# Recognition of an Oomycete Methyltransferase Domain by a Minibinder

The target was a methyltransferase type 11 domain-containing protein from Oomycota.

Target sequence: MADQLEMVRSHWNDFAVVFTETANKRMTLQCSSHLHSHLQLDRAQNVLEVAAGAGLGSLDAAQYLLDGRSKVPKETKRTFTVTDLAPVMVGLAEKNLSGVGTDTVEVKCREANGQDLVDVSADSVDRYIASLCLQLTPDPDALLREANRVLTPDGIAGFTIWGSPDRSGNFVIFGEADKELGNEEAAVEHPNFAMGKDLTALRQRFADAGFKHVQIWPFQCVVELWSGEEFAKFHMERFPTEDDEVKAKRFAVVKRLADEWLEKGTPIGLETYIILARK

Starting minibinder: GYEDTDEYTAWTMSLPYNDEENDYYYRLLYDKKEEKFYLQLMNNDEILEEKELTEEEFIDFYQEFQ

Modelled complex:
């Protein structure tokens, strides 16, 4: 008989573990980098990023603006404005992006609400980036309207969202394991999957915000773990539990489910959708 | 969820197992006075567990709350 608190503490023991040694810590940067490669950032003069967090994806985007990479004449000033709602995240982004700018490439970090870009003029941004933000923002329609408003007529806006749970084993396998172990209530799908389930509705959302051209395609982020045993060890062995027998049962189920994912040829990771939009 | 007060900035993630008396969730917290980062297990207003994080650890957990 598992009591509710015991299940919550078991979940905490798995969740609170810090990943220390693999590309797995930065799985979600894979889709950001893929988005950047299609956004024609090497032709950009005024780039705005919303929900940039600590600016790790922004480091990749900024590379396109530098001399030797950019196709904009080198004497032409280029600006990359990196924003997040939380002041503490802006501070981390300033630290991580320190030293990236040049005499002709200004990198600025500032607080902004993507749903209400009060300090950004209409038609002022030729590239807009919002990676892994739209699916979790309280008012995605407001965010899209602001993206459209600030974008120049020939500009490109880029977004990433979560794709299908069917190809997102990093976020699905533990719920399936808990269900198999008799806790059907713990198999709750992550809310970030909701937006990507209806691409027709998503396209309509972009159209309602004023985007006339939208391209959407999937990109598979992967966790570089080569077996179910590696997956289970990576996620479960970093903290001991108070009940080694319960942990061993969960480990065995997680390992087997992850092996089954890999055997089917489905990578463990997160499927995302890449979205390019023009007004 | 996102919450920004004079004392802290926090992000929350709901957990299953809730009922009429219990509202379990994780809270990722930046304490503005101490200038420290925490991951917390919450039940309503009570902190059940807390782990102080380095900046790097905070950034890693932040991605889980997105």
């Amino acid at each position: 008989m598992a009591d509710q608190l015991e299940m919550v503490r078991s979940h905490w023991n798995d969740f609170a573990v810090v990943f220390t040694e693999t590309a797995n810590k930065r799985m979600t940067l894979q889709c950001s980098s893929h988005l950047h490669s299609h956004l024609q950032l090497d032709r950009a003069q005024n780039v705005l990023e919303v929900a940039a967090g600590a600016g790790l994806g922004s480091l990749d985007a900024a590379q396109y603006l530098l001399d030797g990479r950019s196709k904009v004449p080198k004497e032409t000033k280029r600006t990359f404005t990196v924003t997040d709602l939380a002041p503490v995240m802006v501070g981390l982004a300033e630290k991580n992006l320190s030293g990236v700018g040049t005499d002709t490439v200004e990198v600025k970090c500032r607080e902004a609400n993507g749903q209400d870009l009060v300090d950004v003029s209409a038609d002022s941004v030729d590239r807009y980036i919002a990676s892994l933000c739209l699916q979790l923002t309280p008012d995605p329609d407001a965010l899209l309207r602001e993206a459209n408003r600030v974008l120049t007529p020939d500009g490109i806006a880029g977004f990433t969202i979560w794709g299908s749970p069917d190809r997102s084993g990093n976020f699905v396998i533990f719920g399936e394991a808990d269900k198999e172990l008799g806790n059907e209530e713990a198999a709750v799908e992550h809310p970030n999957f909701a937006m990507g389930k209806d691409l027709t509705a998503l396209r309509q959302r972009f159209a309602d915000a004023g985007f006339k051209h939208v391209q959407i395609w999937p990109f598979q982020c992967v966790v570089e773990l080569w077996s179910g045993e590696e997956f289970a060890k990576f996620h479960m062995e970093r903290f001991p539990t108070e009940d080694d027998e319960v942990k061993a049962k969960r480990f065995a189920v997680v390992k087997r489910l992850a092996d089954e994912w890999l055997e089917k040829g489905t990578p463990i990771g997160l499927e995302t959708y890449i979205i390019l939009a023009r007004k | 969820g996102y919450e920004d007060t004079d004392e802290y900035t926090a992000w929350t993630m709901s957990l299953p197992y809730n009922d009429e008396e219990n509202d379990y969730y994780y809270r990722l917290l930046y304490d503005k006075k101490e200038e420290k980062f925490y991951l917390q297990l919450m039940n309503n207003d009570e902190i059940l567990e807390e782990k102080e994080l380095t900046e790097e650890e905070f950034i890693d957990f932040y991605q889980e709350f997105q």

All structures and binding changes described here were predicted by computation, not measured.

## 1. N22H + E57Q

The N22H + E57Q variant was predicted to be affinity-enhancing. In the binder's helix, Glu57 had rested against target Val18, whereas the neutral Gln57 only grazed target Thr20. At loop position 22, histidine was as marginal a neighbor of target Gln4 as asparagine had been. Some interactions disappeared, including the salt bridge from binder Glu56 to target Lys25, so these contacts did not explain the gain. The variant became the parent, the design on which the next step was built and against which it was judged.

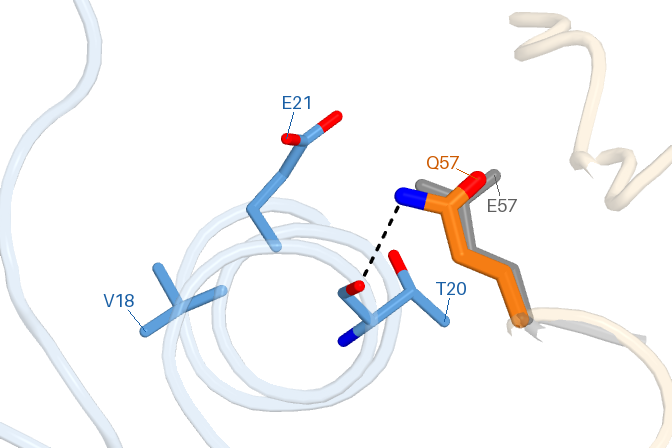
E57Q, with the old side chain in gray, the new one in orange, and target Val18, Thr20 and Glu21 in blue. Each close-up shows one of several predicted models, with close polar atoms joined by dashes; the text goes by what most predictions agree on, which may be fewer bonds.

## 2. K51R + F58K

When K51R + F58K was modeled, the complex was severely destabilized. In the parent, Lys51 of the fifth strand lay against target Trp12, and Phe58 of the helix covered target Met89 and Leu92. The variant could not be placed reliably on the target, so its contacts were unknown. Bringing a charged lysine to a hydrophobic patch seemed a likelier cause than the conservative change to arginine, although neither was tested alone. The parent was retained.

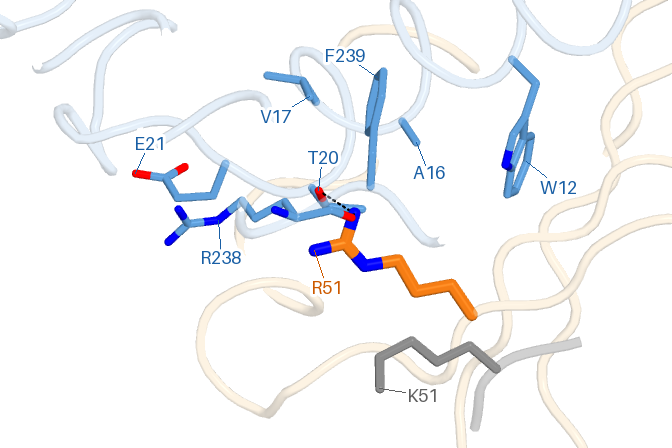
K51R, shown with target residues including Trp12, Ala16 and Thr20.

## 3. F58I + E64V

With F58I + E64V applied, predicted binding was greatly reduced, and both helix substitutions were discarded. The binder's smaller Ile58 lost target Leu92 and scarcely reached Met89. Glu64 of the parent lay against target Phe19, Arg26, Met27 and Thr28, hydrogen bonding to the backbone of Met27 and Thr28 and to the Thr28 side chain. Valine made only nonpolar contact, with target Thr28 and Trp162. Hydrophobic coverage and a polar anchor were thus lost together, and either loss could have mattered.

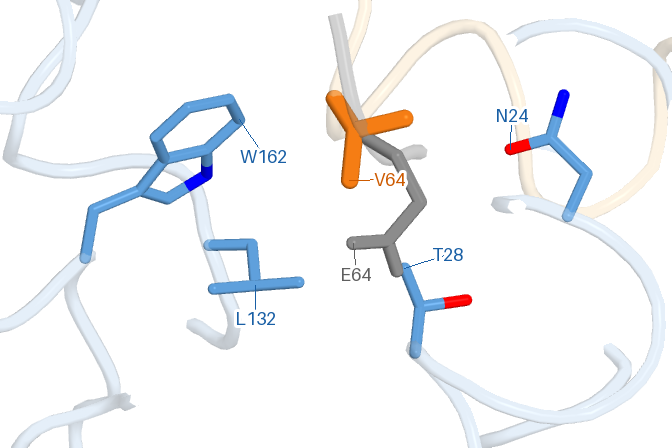
E64V near target Thr28, Leu132 and Trp162, with the old binder laid onto the new pose.

## 4. Y62M + E64W

Given Y62M + E64W, binding was expected to diminish, and the parent stood. Methionine at helix position 62 preserved the tyrosine's contact with target Met89. Binder Trp64 leaned on target Met27 and Trp162 but made none of the glutamate's hydrogen bonds, and the backbone hydrogen bond from binder Gln66 to target Asn192 also vanished. A large ring appeared to be a poor exchange for a carboxylate, which can accept hydrogen bonds from backbone amides.

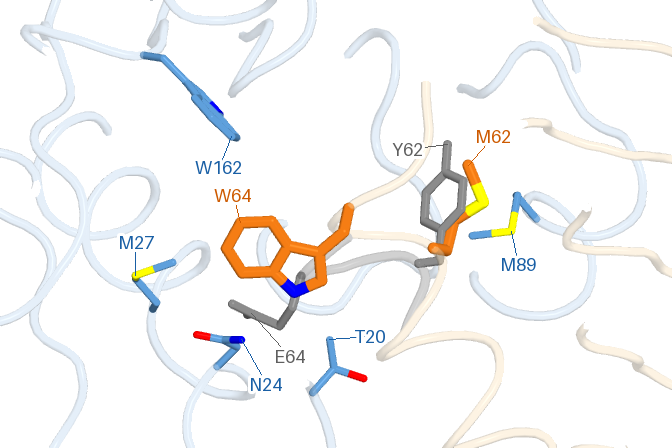
E64W and Y62M near target Met27, Met89 and Trp162, with the old binder superposed on the new pose.

## 5. Y26F + E64F

Predicted affinity for the Y26F + E64F variant went down. Removing the hydroxyl from Tyr26, in the binder's third strand, abolished its hydrogen bonds to target His11 and Trp12, although the ring stayed against both and also met Phe15. Binder Phe64 was well surrounded by target Phe19, Met27, Thr28, Trp162 and Phe171, but again lacked the glutamate's hydrogen bonds. Broader packing apparently failed to repay the lost polar interactions, and neither substitution was kept.

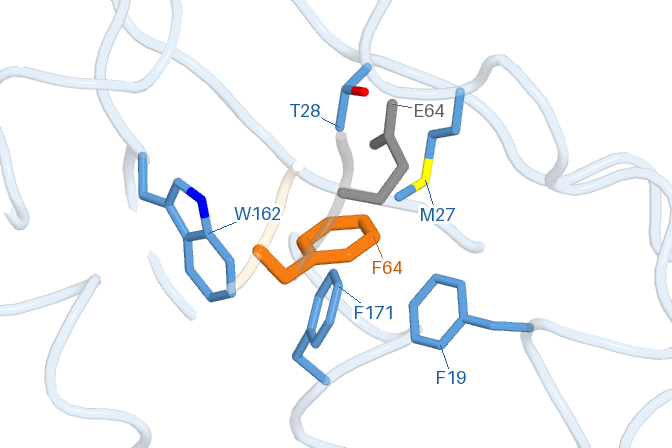
E64F among target Phe19, Met27, Thr28, Trp162 and Phe171, with the old binder laid onto the new pose.

## 6. E56R + Y62S

The prediction for E56R + Y62S was that recognition of the target would deteriorate. Glu56, in the binder's helix, had only brushed target Arg26, whereas arginine placed a positive charge close to target Lys25. Binder Ser62 still touched target Met89, though serine offers much less surface than tyrosine. The salt bridge from binder Asp60 to target Arg26 was also lost. Repulsion at this basic patch and the removal of the ring were both plausible causes, and the parent was kept.

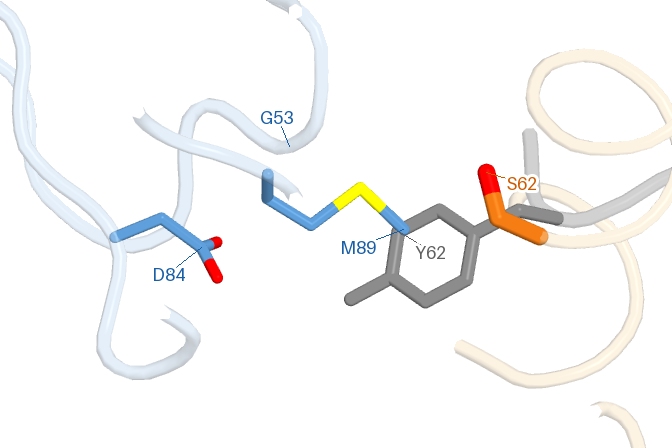
Y62S, shown with target Gly53, Asp84 and Met89.

## 7. T9E + Y26L

The T9E + Y26L variant was classed as enhancing predicted affinity. In the binder's second strand, Thr9 had touched only target Val88, while the longer Glu9 also reached Pro87 and hydrogen bonded to the Val88 backbone. Binder Leu26 gave up the tyrosine's hydrogen bonds and settled against target Trp12 and Phe15, an aromatic surface suited to an aliphatic side chain. The Tyr26 hydroxyl was therefore dispensable, at least alongside Glu9. Both substitutions passed into the new parent.

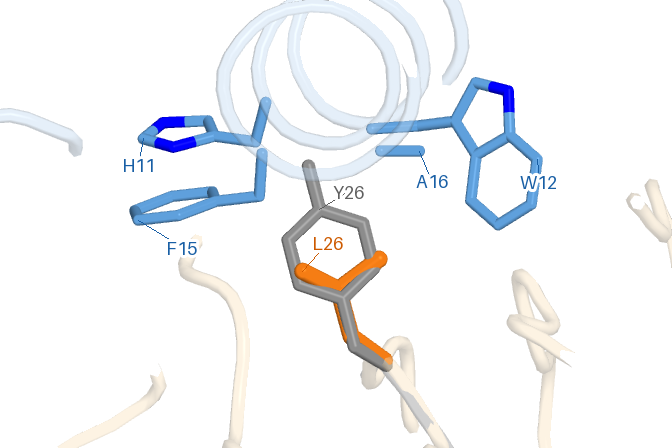
Y26L beside target His11, Trp12, Phe15 and Ala16.

## 8. L41W + I59W

Modeling L41W + I59W gave a much less stable complex, and the pair was dropped. Trp41, in the binder's fourth strand, met the same target residues as leucine had: Val8, Arg9 and Trp12. Trp59, in its helix, retained target Ala54, Leu56 and Leu92 and added Asn96. However, the binder shifted, so that its Tyr17 left target Met7 and Ala186 and its Tyr24 left target Val8. The added bulk probably could not be accommodated without disturbing the fit elsewhere.

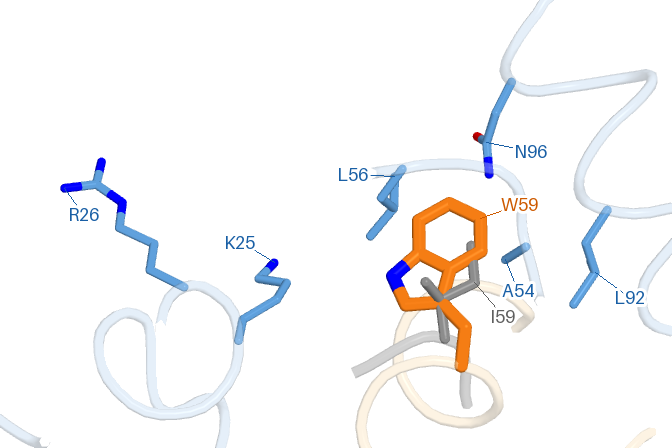
I59W, shown with target residues including Ala54, Leu56, Leu92 and Asn96.

## 9. Y30I + L48M

With Y30I + L48M in place, computed binding fell sharply. Isoleucine at position 30, in the binder's third strand, still contacted target Val88. Leu48, in its fifth strand, had been at the fringe of target Leu5 and Arg9, and methionine found no consistent partner. Binder Glu49 and Phe61 lost packing against target Arg9 and Thr20, respectively, but such modest changes did not readily explain so large a decline. The parent remained.

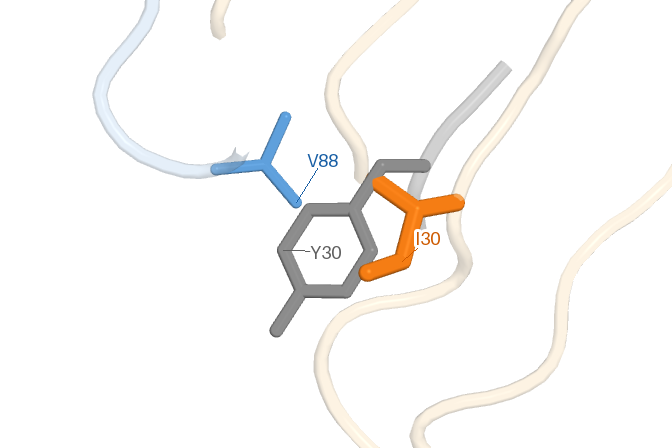
Y30I beside target Val88.

## 10. E9Y + Y17S

For E9Y + Y17S, the expectation was weaker binding, and neither substitution was adopted. Tyr17, in a binder loop, had spread across target Gln4, Met7, Val8, His11 and Ala186, with a backbone hydrogen bond to Gln4. Serine retained only a glancing contact with Gln4. Binder Tyr9 stayed against target Pro87 and Val88 but lacked the glutamate's hydrogen bond. Each position thus gave up an interaction that could have contributed to the decline.

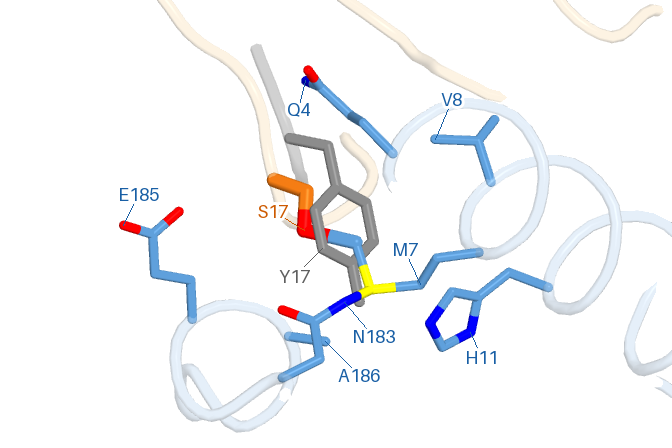
Y17S, shown with target residues including Gln4, Met7, Val8, His11 and Ala186.

## 11. E9V + P16R

Predicted affinity dropped with E9V + P16R, leaving the parent in place. The binder's short Val9 made no persistent contact, forfeiting both the packing on target Pro87 and Val88 and the hydrogen bond. At loop position 16, arginine touched target Val188 where proline had touched Ala186. Removing proline may also have loosened the loop, but the two substitutions' effects could not be separated.

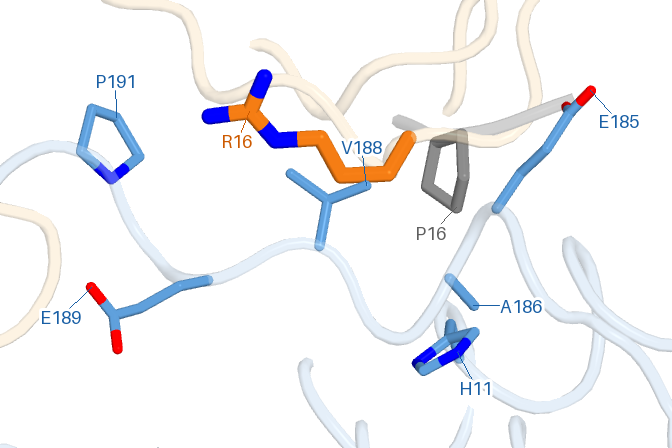
P16R, shown with target residues including Glu185, Ala186 and Val188.

## 12. Y17D + E64F

Recognition was predicted to deteriorate markedly if Y17D + E64F were introduced. Binder Asp17 held none of the tyrosine's contacts, and neighboring Pro16 came away from target Ala186. Binder Phe64 touched only target Phe19, without the glutamate's hydrogen bonds to target Arg26, Met27 and Thr28. Weakening two separate parts of the interface at once probably accounted for the size of the loss, and the variant was set aside.

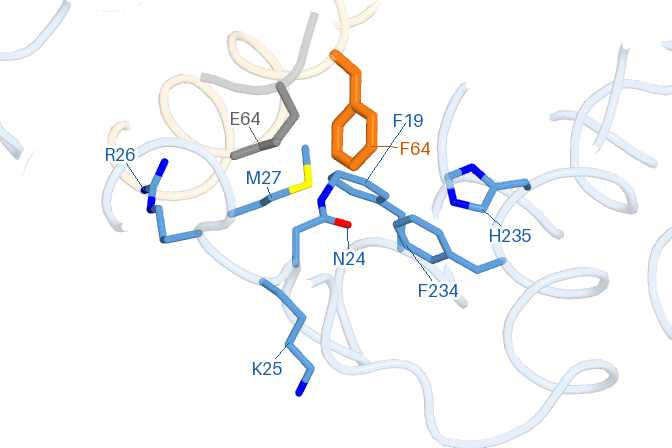
E64F, shown with target residues including Phe19, Arg26 and Met27.

## 13. E9T + E64A

The E9T + E64A variant was computed to be strongly affinity-reducing and was not carried forward. Restoring threonine at binder position 9 preserved contact with target Val88 but removed the hydrogen bond and the reach to Pro87. Binder Ala64 touched only target Phe19. Since both replacements were smaller, crowding was an unlikely cause, and the result pointed to the missing hydrogen bonds and packing of one or both glutamates.

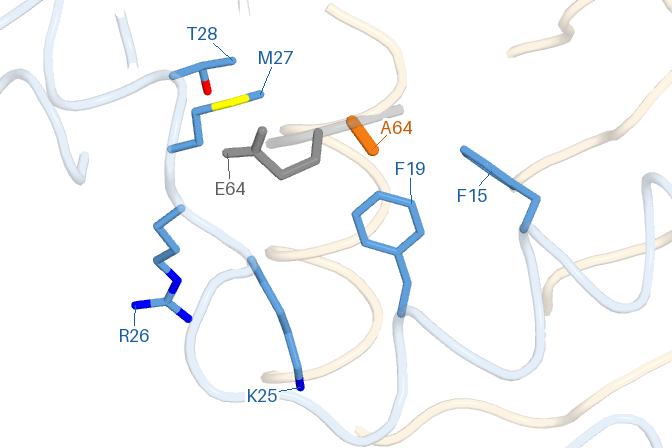
E64A, shown with target residues including Phe19, Arg26, Met27 and Thr28.

## 14. Y62M + E64P

When Y62M + E64P was modeled, the complex was greatly destabilized, and the parent was retained. Binder Met62 kept target Met89 but lost Gly53. Binder Pro64 made none of the glutamate's hydrogen bonds and only skimmed target Phe171. Proline lacks an amide hydrogen and restricts the backbone, so it may also have distorted the end of the binder's helix.

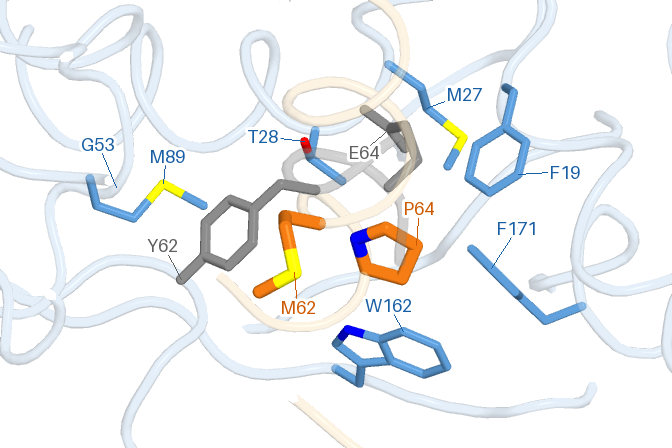
E64P and Y62M near target Thr28, Gly53, Met89 and Phe171, with the old binder superposed on the new pose.

## 15. Y24F + F65M

With Y24F + F65M applied, predicted binding was enhanced. In the binder's third strand, Phe24 kept the tyrosine's contact with target Val8 and exchanged Leu5 for Gln4. At the end of the binder's helix, Phe65 had lacked a regular partner, and methionine only approached target Asn192. The clearer change was at adjacent binder Gln66, which traded target Leu136 for Leu132 and gained backbone hydrogen bonds to Gln135 and Trp162. The benefit may have come indirectly from a better-seated C terminus, although neither substitution could be credited alone. Both were kept.

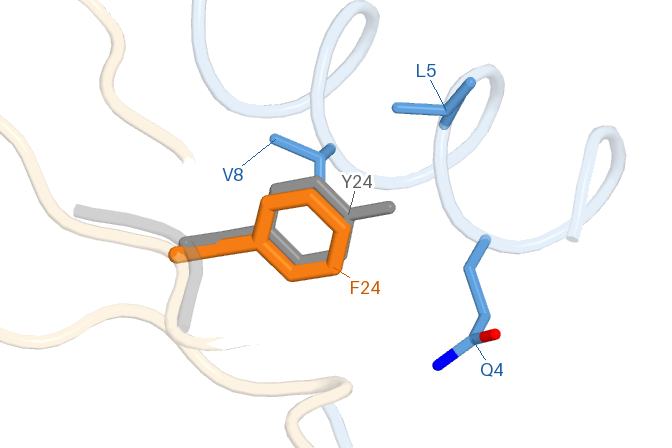
Y24F beside target Gln4, Leu5 and Val8.

## The resulting design and the target's preferences

The best design was that of step 15, which carried T9E + N22H + Y24F + Y26L + E57Q + F65M and was predicted to bind far better than the starting minibinder, with a confidently modeled interface.

Final sequence: GYEDTDEYEAWTMSLPYNDEEHDFYLRLLYDKKEEKFYLQLMNNDEILEEKELTEEQFIDFYQEMQ

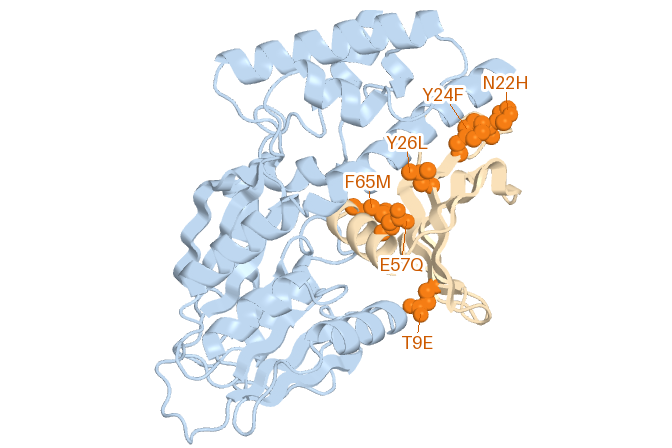
The whole final complex, with the target in pale blue, the binder in pale orange, and side chains that differ from the start as orange spheres.

The predictions favored glutamates that could hydrogen bond to the target's backbone: binder Glu9 at target Val88, and binder Glu64 at target Met27 and Thr28. Every variant that replaced either glutamate fared worse, whether the replacement was small, branched or aromatic. Substitutions always came in pairs, so this and the other preferences for single positions remained inferences.

On the hydrophobic surfaces, the predictions favored side chains of matching size. Binder Leu26, Leu39 and Leu41 gathered around target Trp12, while the rings of binder Tyr17 and Phe24 covered target Val8 and its neighbors. Binder Trp11, Tyr30, Phe58, Ile59 and Tyr62 spanned the patch formed by target Val88, Met89 and Leu92. Acidic partners suited the target's basic residues, with binder Glu49, Glu55 and Asp60 pairing with target Arg9, Lys95 and Arg26, respectively. At the binder's C terminus, the favored design had a flexible Met65 beside a hydrogen-bonded Gln66.

The predictions disfavored variants that removed the binder's aromatic rings at positions 17, 30, 58 or 62, enlarged positions 41 and 59 together to tryptophan, brought positive charge to target Lys25 or the patch at Met89 and Leu92, or traded the hydrogen bonds of binder Glu64 for nonpolar contact.